# Minibinder design against an Actinomycetes HEAT repeat-containing protein

Target, a HEAT repeat-containing protein from Actinomycetes: MTAAKRFERAMRLMRRHDPQSQEDGFRLLLPHAADHVGELLQAFADEHDHGLRCWLLELIGAARSPAALPLLVEQLHGDDTSLREWAARGLRLLDTKPAREHLWRARADGLIG

Starting binder: SDRAESRAYASGRMVGVILTLSEYAEEAKEAGATTREEIYEAMREPLAEIKREILADPSLSERQKRFHLELLGLAAENAADEVLREIRQ

Predicted starting complex, target first:
């Protein structure tokens, strides 16, 4: 299966209404998240469903891409508790010096535990 | 509600910034850029435009504007780092 077909199929599955299809799509992308960083970023920005936005941000964090750092930090400072938690996890996985600095500042500011 | 609107507003301003800067940096590489300075020159115009948009946004407090300018800098550094890494391979 080509990379483009993998992303398209995974998104189609995750947008279905049954939990099994949603999980199948997520699991199809998870080991390949690093191959789809740009597509994941765009899908996150375009998506309106809260649950799917959380899954997309989890995948973006799993990609461990420095390119996602500004988005992860942006979401860390938002007012959505779930997205903050996924952003913090993504920053921990990325573990670059700037990621650690932003986690430290957010903890000092009371945004995360 | 204000909470729902805040989540929608924060939905991904930085995605557009990230993708735009990556495109300009990649185009610089394709045009023969090999140094950080050359890559930043290619990003100069979009950086100035994005900075103006941030500073002109009436929905952002002064603290939020400074925060977004910090994120813009991170995005530019990451875009340059990515291209320089590709050049060195």
């Amino acid at each position: 299966m080509t990379a483009a077909k993998r992303f398209e199929r995974a998104m189609r599955l995750m947008r279905r209404h049954d939990p099994q299809s949603q999980e199948d799509g997520f699991r199809l992308l998870l080991p390949h998240a690093a191959d789809h960083v740009g597509e994941l970023l765009q899908a996150f920005a375009d998506e309106h469903d809260h649950g799917l936005r959380c899954w997309l941000l989890e995948l973006i964090g799993a990609a461990r891409s420095p390119a996602a750092l500004p988005l992860l930090v942006e979401q860390l400072h938002g007012d959505d508790t779930s997205l903050r938690e996924w952003a913090a996890r993504g920053l921990r996985l990325l573990d670059t010096k700037p990621a650690r600095e932003h986690l430290w500042r957010a903890r000092a500011d009371g945004l995360i535990g | 509600s204000d909470r729902a609107e805040s989540r929608a507003y924060a939905s991904g301003r930085m995605v557009g910034v990230i993708l735009t800067l990556s495109e300009y940096a990649e185009e610089a590489k394709e045009a023969g850029a090999t140094t950080r300075e050359e890559i930043y020159e290619a990003m100069r115009e979009p950086l100035a435009e994005i900075k103006r948009e941030i500073l002109a946004d009436p929905s952002l407090s002064e603290r939020q504007k400074r925060f977004h300018l910090e994120l813009l800098g991170l995005a530019a550094e990451n875009a340059a780092d990515e291209v320089l890494r590709e050049i060195r391979q």

Each effect reported here, like each structure, comes from computational prediction rather than measurement.

Mutant 1. With L71->F + L74->K, predicted affinity falls sharply. In the starting binder, both leucines sit on helix 3, L71 against target V73 and E74, and L74 against target L69. The mutant cannot be placed reliably on the target. Extra bulk at 71, a charge beside nonpolar surface at 74, or both may be responsible.

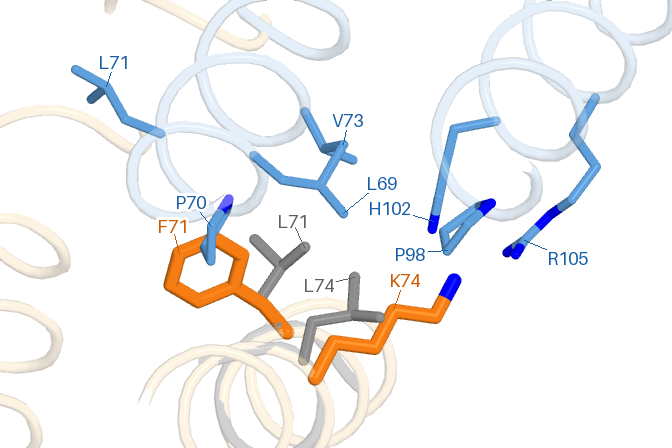
L71->F + L74->K overlaid on the earlier pose near target L69, P70 and V73, with old side chains in gray, new ones in orange and target residues in blue. In every panel, a dashed line is a polar contact in that particular model; the description keeps to bonds found in a majority of the models.

Mutant 2. G12->A + N78->T is expected to enhance affinity. On binder helix 1, G12 grazes target E74, whereas A12 grazes target A45. On helix 3, N78 hydrogen-bonds to the backbone of target P66, while T78 rests on target A67 and P70. Binder S11 gains a hydrogen bond to target Q75, and binder I18 and L74 add packing, though L19 leaves target Q42. Alanine may steady the helix, but neither change is tested alone. This becomes the best design so far.

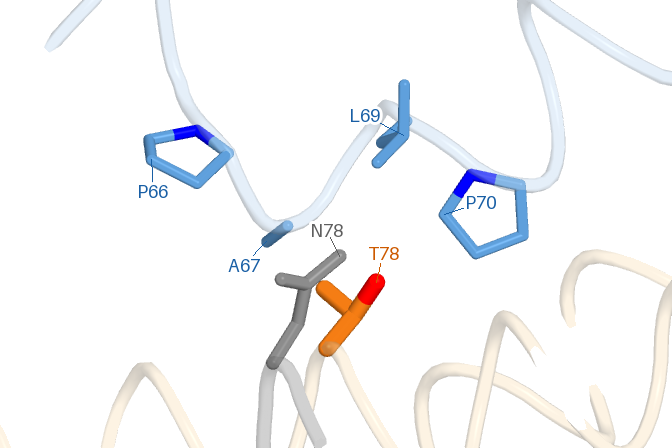
N78->T beside target P66, A67, L69 and P70.

Mutant 3. R7->K + A12->Y lowers predicted affinity. On binder helix 1, R7 forms salt bridges with target D79 and D80, and lysine keeps only the one to D79. Y12 lies more fully against target A45 than alanine does. The cost could come from the lost bridge or from accommodating the large ring.

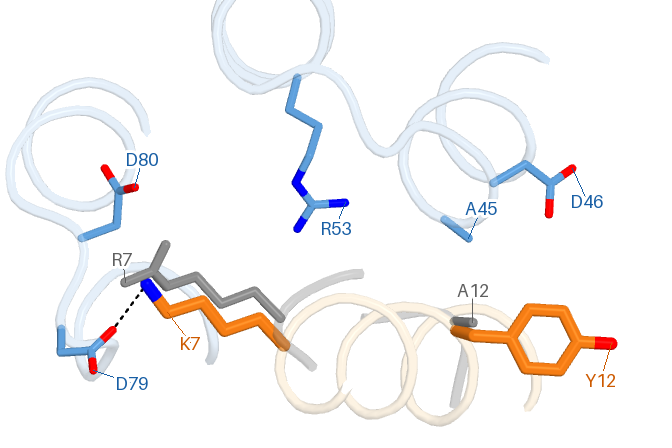
R7->K + A12->Y with target A45, D79 and D80.

Mutant 4. Q64->K leaves predicted affinity about the same. Neither side chain at this helix 3 position makes a lasting contact with the target, which probably explains why the added charge matters little.

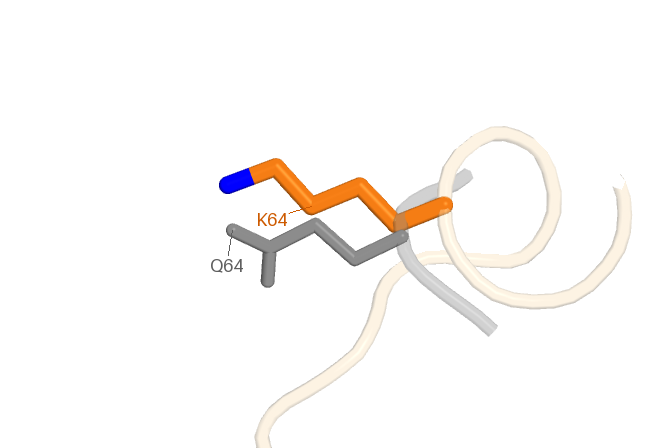
Q64->K, with no target residue near enough to show.

Mutant 5. E5->K is expected to have little effect on affinity. E5, early in binder helix 1, leans on target H48, while lysine finds no consistent partner. That contact appears dispensable.

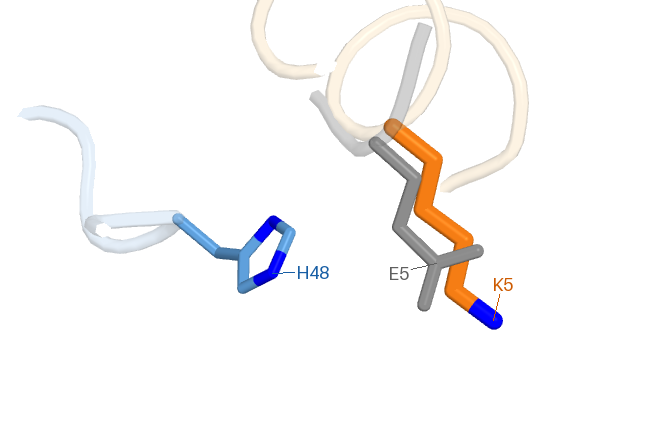
E5->K near target H48.

Mutant 6. V15->K + L71->G is expected to reduce affinity greatly. Binder V15 occupies a nonpolar patch formed by target L41, A45 and L71, and binder L71 covers target V73 and E74. No dependable binding arrangement emerges for the mutant. Burying a charge at 15 and removing the side chain at 71 are both plausible causes.

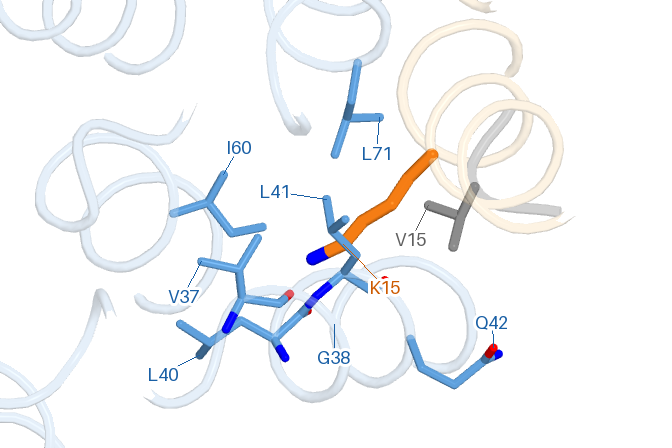
V15->K superimposed on the earlier pose, among target L41, Q42 and L71.

Mutant 7. With L74->Y + T78->N, predicted affinity rises. Binder L74 touches target L69, P70 and V73; tyrosine keeps L69, reaches target P98 and H102, and hydrogen-bonds to that histidine. The restored N78 trades target P70 for P66 and bonds to the backbone of target A67. On helix 1, A12 settles against target F44 and A45, S11 now bonds to target Q75 through backbone, and R7 loses its bridge to target D79. A long ring with a polar tip plausibly suits the mixed surface around target H102, although its share cannot be separated from that of N78. Both changes carry forward.

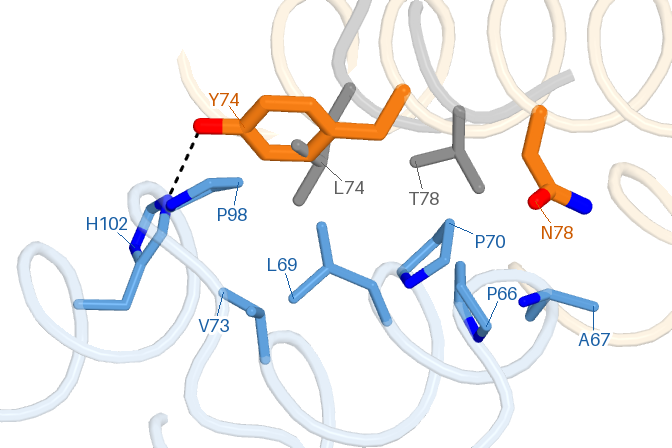
L74->Y + T78->N with target P66, A67, L69, P98 and H102.

Mutant 8. F67->L is expected to enhance affinity. On binder helix 3, F67 spans target V73, E74 and H77, while leucine keeps only H77. Neighboring binder H68 gains a hydrogen bond to target E74, and N78 loses its bond to target A67. The smaller side chain may leave room for H68 to meet the glutamate, so broader packing by one residue is not always better. L67 joins the best design so far.

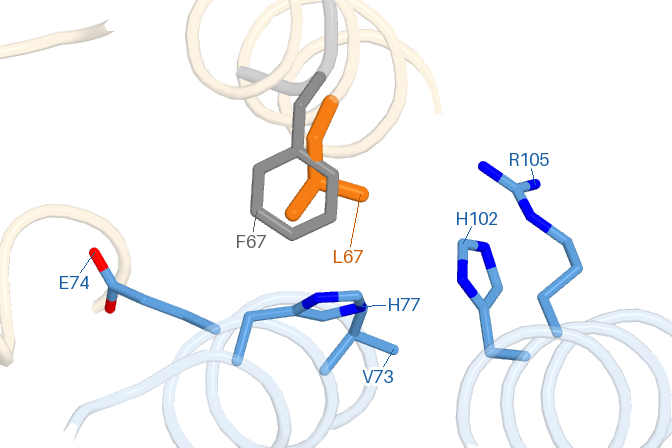
F67->L beside target V73, E74 and H77.

Mutant 9. M14->Q brings a steep fall in predicted affinity. M14, on binder helix 1, lies against target P70 and E74 and has a backbone hydrogen bond with the latter. Glutamine touches both and adds target L71, but that bond disappears, as does the one from binder H68 to target E74. A polar amide is probably a poor substitute for methionine against the proline ring.

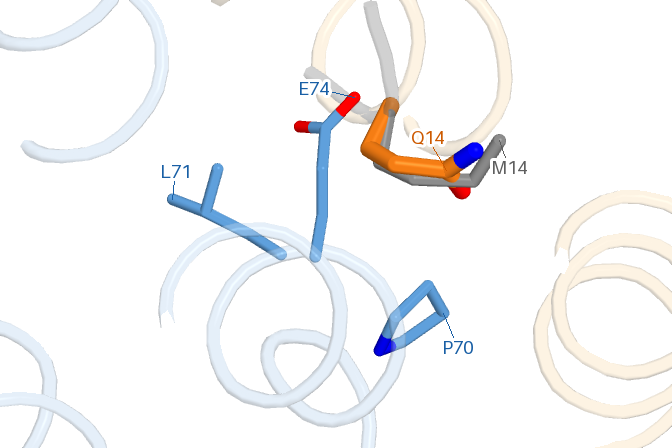
M14->Q with target P70, L71 and E74.

Mutant 10. For V15->I + L67->V, predicted affinity falls a long way. Binder I15 retains valine's partners and adds target F44, and V67 still meets target H77. Elsewhere, binder A12 and L19 lose target A45 and Q42, respectively, and binder R63 exchanges its salt bridge to target D109 for contacts with target H77 and L111. The helices may shift to fit a larger residue at 15 or a shorter, beta-branched one at 67, but neither change can be singled out.

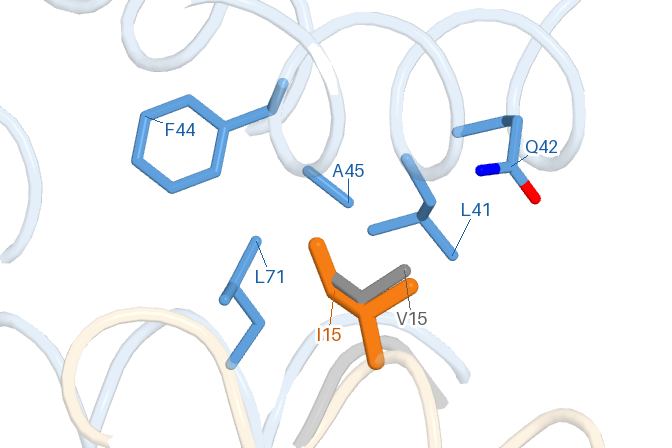
V15->I among target L41, F44, A45 and L71.

Mutant 11. M14->Y is expected to reduce affinity markedly. Tyrosine preserves methionine's contacts with target P70 and E74, including the backbone bond. The losses lie elsewhere: binder A12 leaves target F44, L19 leaves target Q42, and H68 no longer bonds to target E74. The rigid ring may disturb the surrounding fit. Both replacements of M14 lose the H68 bond, suggesting that methionine helps seat the two helices around target E74.

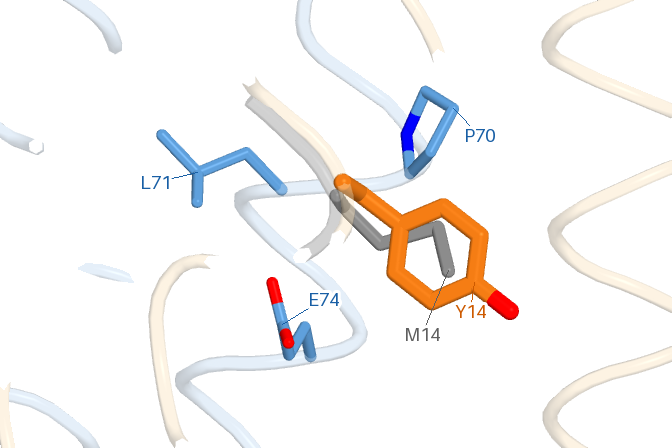
M14->Y with target P70, L71 and E74.

Mutant 12. With E70->W + L71->V, predicted affinity drops steeply. Binder E70, on helix 3, hydrogen-bonds to target H102 and forms a salt bridge with target R105, while binder L71 rests on target P70, V73 and E74. The mutant's placement is too uncertain to assign contacts. Tryptophan cannot supply the charge and valine has less reach than leucine, so either could contribute.

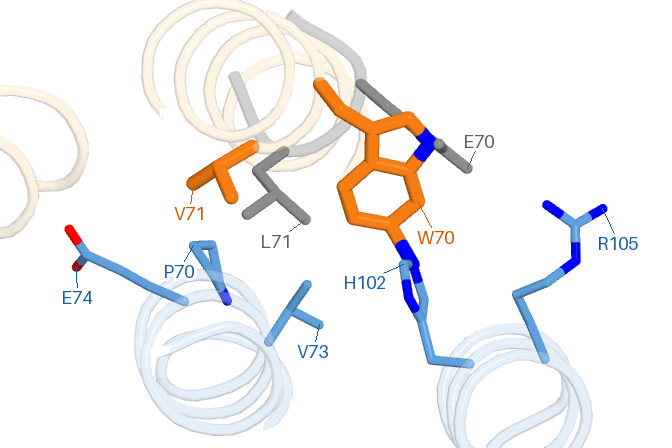
E70->W + L71->V near target P70, V73, E74, H102 and R105.

Mutant 13. L19->F + H68->Y leaves predicted affinity essentially level. On binder helix 1, L19 meets only target Q42, and phenylalanine extends to target G38 and L41. Y68 keeps histidine's hydrogen bond to target E74 and also presses against it. The added packing brings no evident net benefit, and neither change is kept.

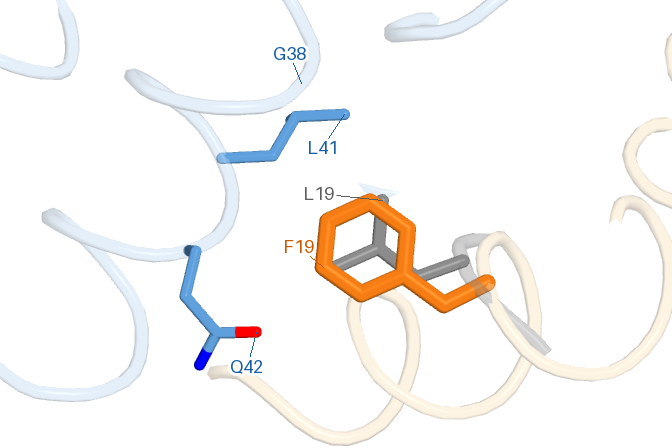
L19->F beside target G38, L41 and Q42.

Mutant 14. With R63->K + E82->Q, predicted affinity holds steady. At opposite ends of binder helix 3, K63 preserves arginine's salt bridge to target D109, and Q82 only brushes target A67, as glutamate does. Either positive side chain seems adequate at 63. The best design so far stands.

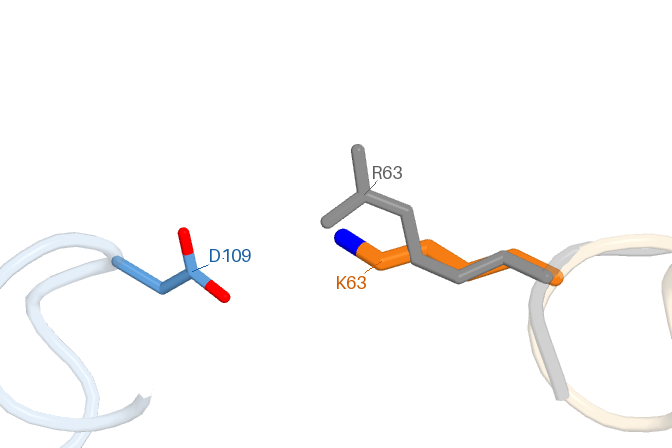
R63->K opposite target D109.

Mutant 15. H68->K is expected to leave affinity much as it is. Lysine turns the hydrogen bond to target E74 into a salt bridge. On binder helix 1, I18 and L19 gain contacts while S11 and A12 lose some, so gains and losses may cancel. The change is not retained.

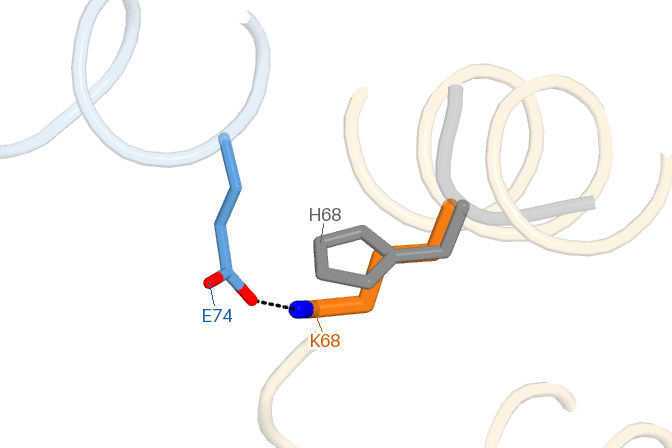
H68->K opposite target E74.

Mutant 16. A8->S + S11->A makes no appreciable difference to predicted affinity. On binder helix 1, position 8 skims target R53 with either side chain. A11 gives up serine's hydrogen bond to target R53 but keeps the backbone bond with target Q75, and binder A12 loses target F44. The hydroxyl at 11 seems unnecessary, and neither change is adopted.

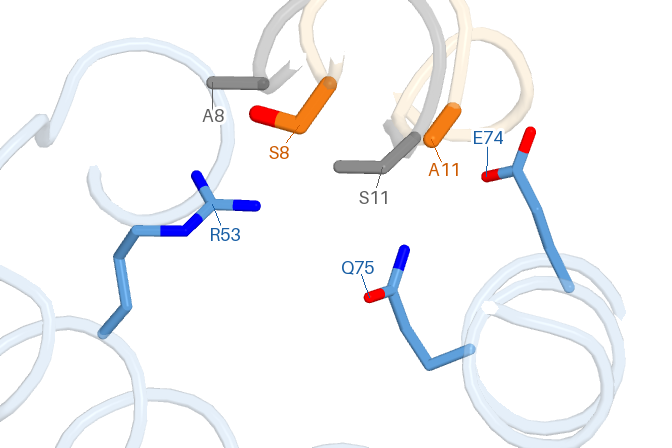
A8->S + S11->A near target R53, E74 and Q75.

The best design overall is mutant 8, with far higher predicted affinity than the start. It carries G12->A + F67->L + L74->Y, with position 78 back to asparagine.

Final binder: SDRAESRAYASARMVGVILTLSEYAEEAKEAGATTREEIYEAMREPLAEIKREILADPSLSERQKRLHLELLGYAAENAADEVLREIRQ

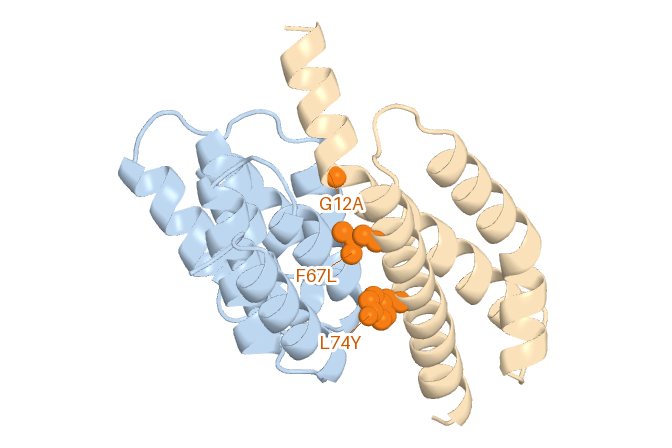
The final complex, with the target in pale blue, the binder in pale orange and side chains that differ from the start as orange spheres.

The predictions favor a binder whose helices 1 and 3 bring closely fitted nonpolar side chains to the surface around target P70 and E74. They favor flexible methionine at binder position 14, compact valine at 15 against target L41, A45 and L71, and leucine at 71 against target V73, although 15 and 71 are only changed in pairs. At binder position 67, leucine is preferred to phenylalanine. Small A12 near target A45 and aromatic, hydrogen-bonding Y74 near target H102 each belong to a favorable pair of changes.

Around this core, the favored design matches polar groups: an acid at binder 70 for target R105, a positive residue at 63 for target D109, and a hydrogen-bond donor at 68 for target E74, where histidine, tyrosine and lysine all appear acceptable. Binder positions 5, 8, 11, 19, 64 and 82 tolerate the changes tried. The predictions argue most directly against glutamine or tyrosine at 14. From paired changes, they also suggest avoiding lysine at 15 or 74, extra bulk at 12 or 15, valine at 67, resizing binder L71, and giving up salt bridges at 7 or 70.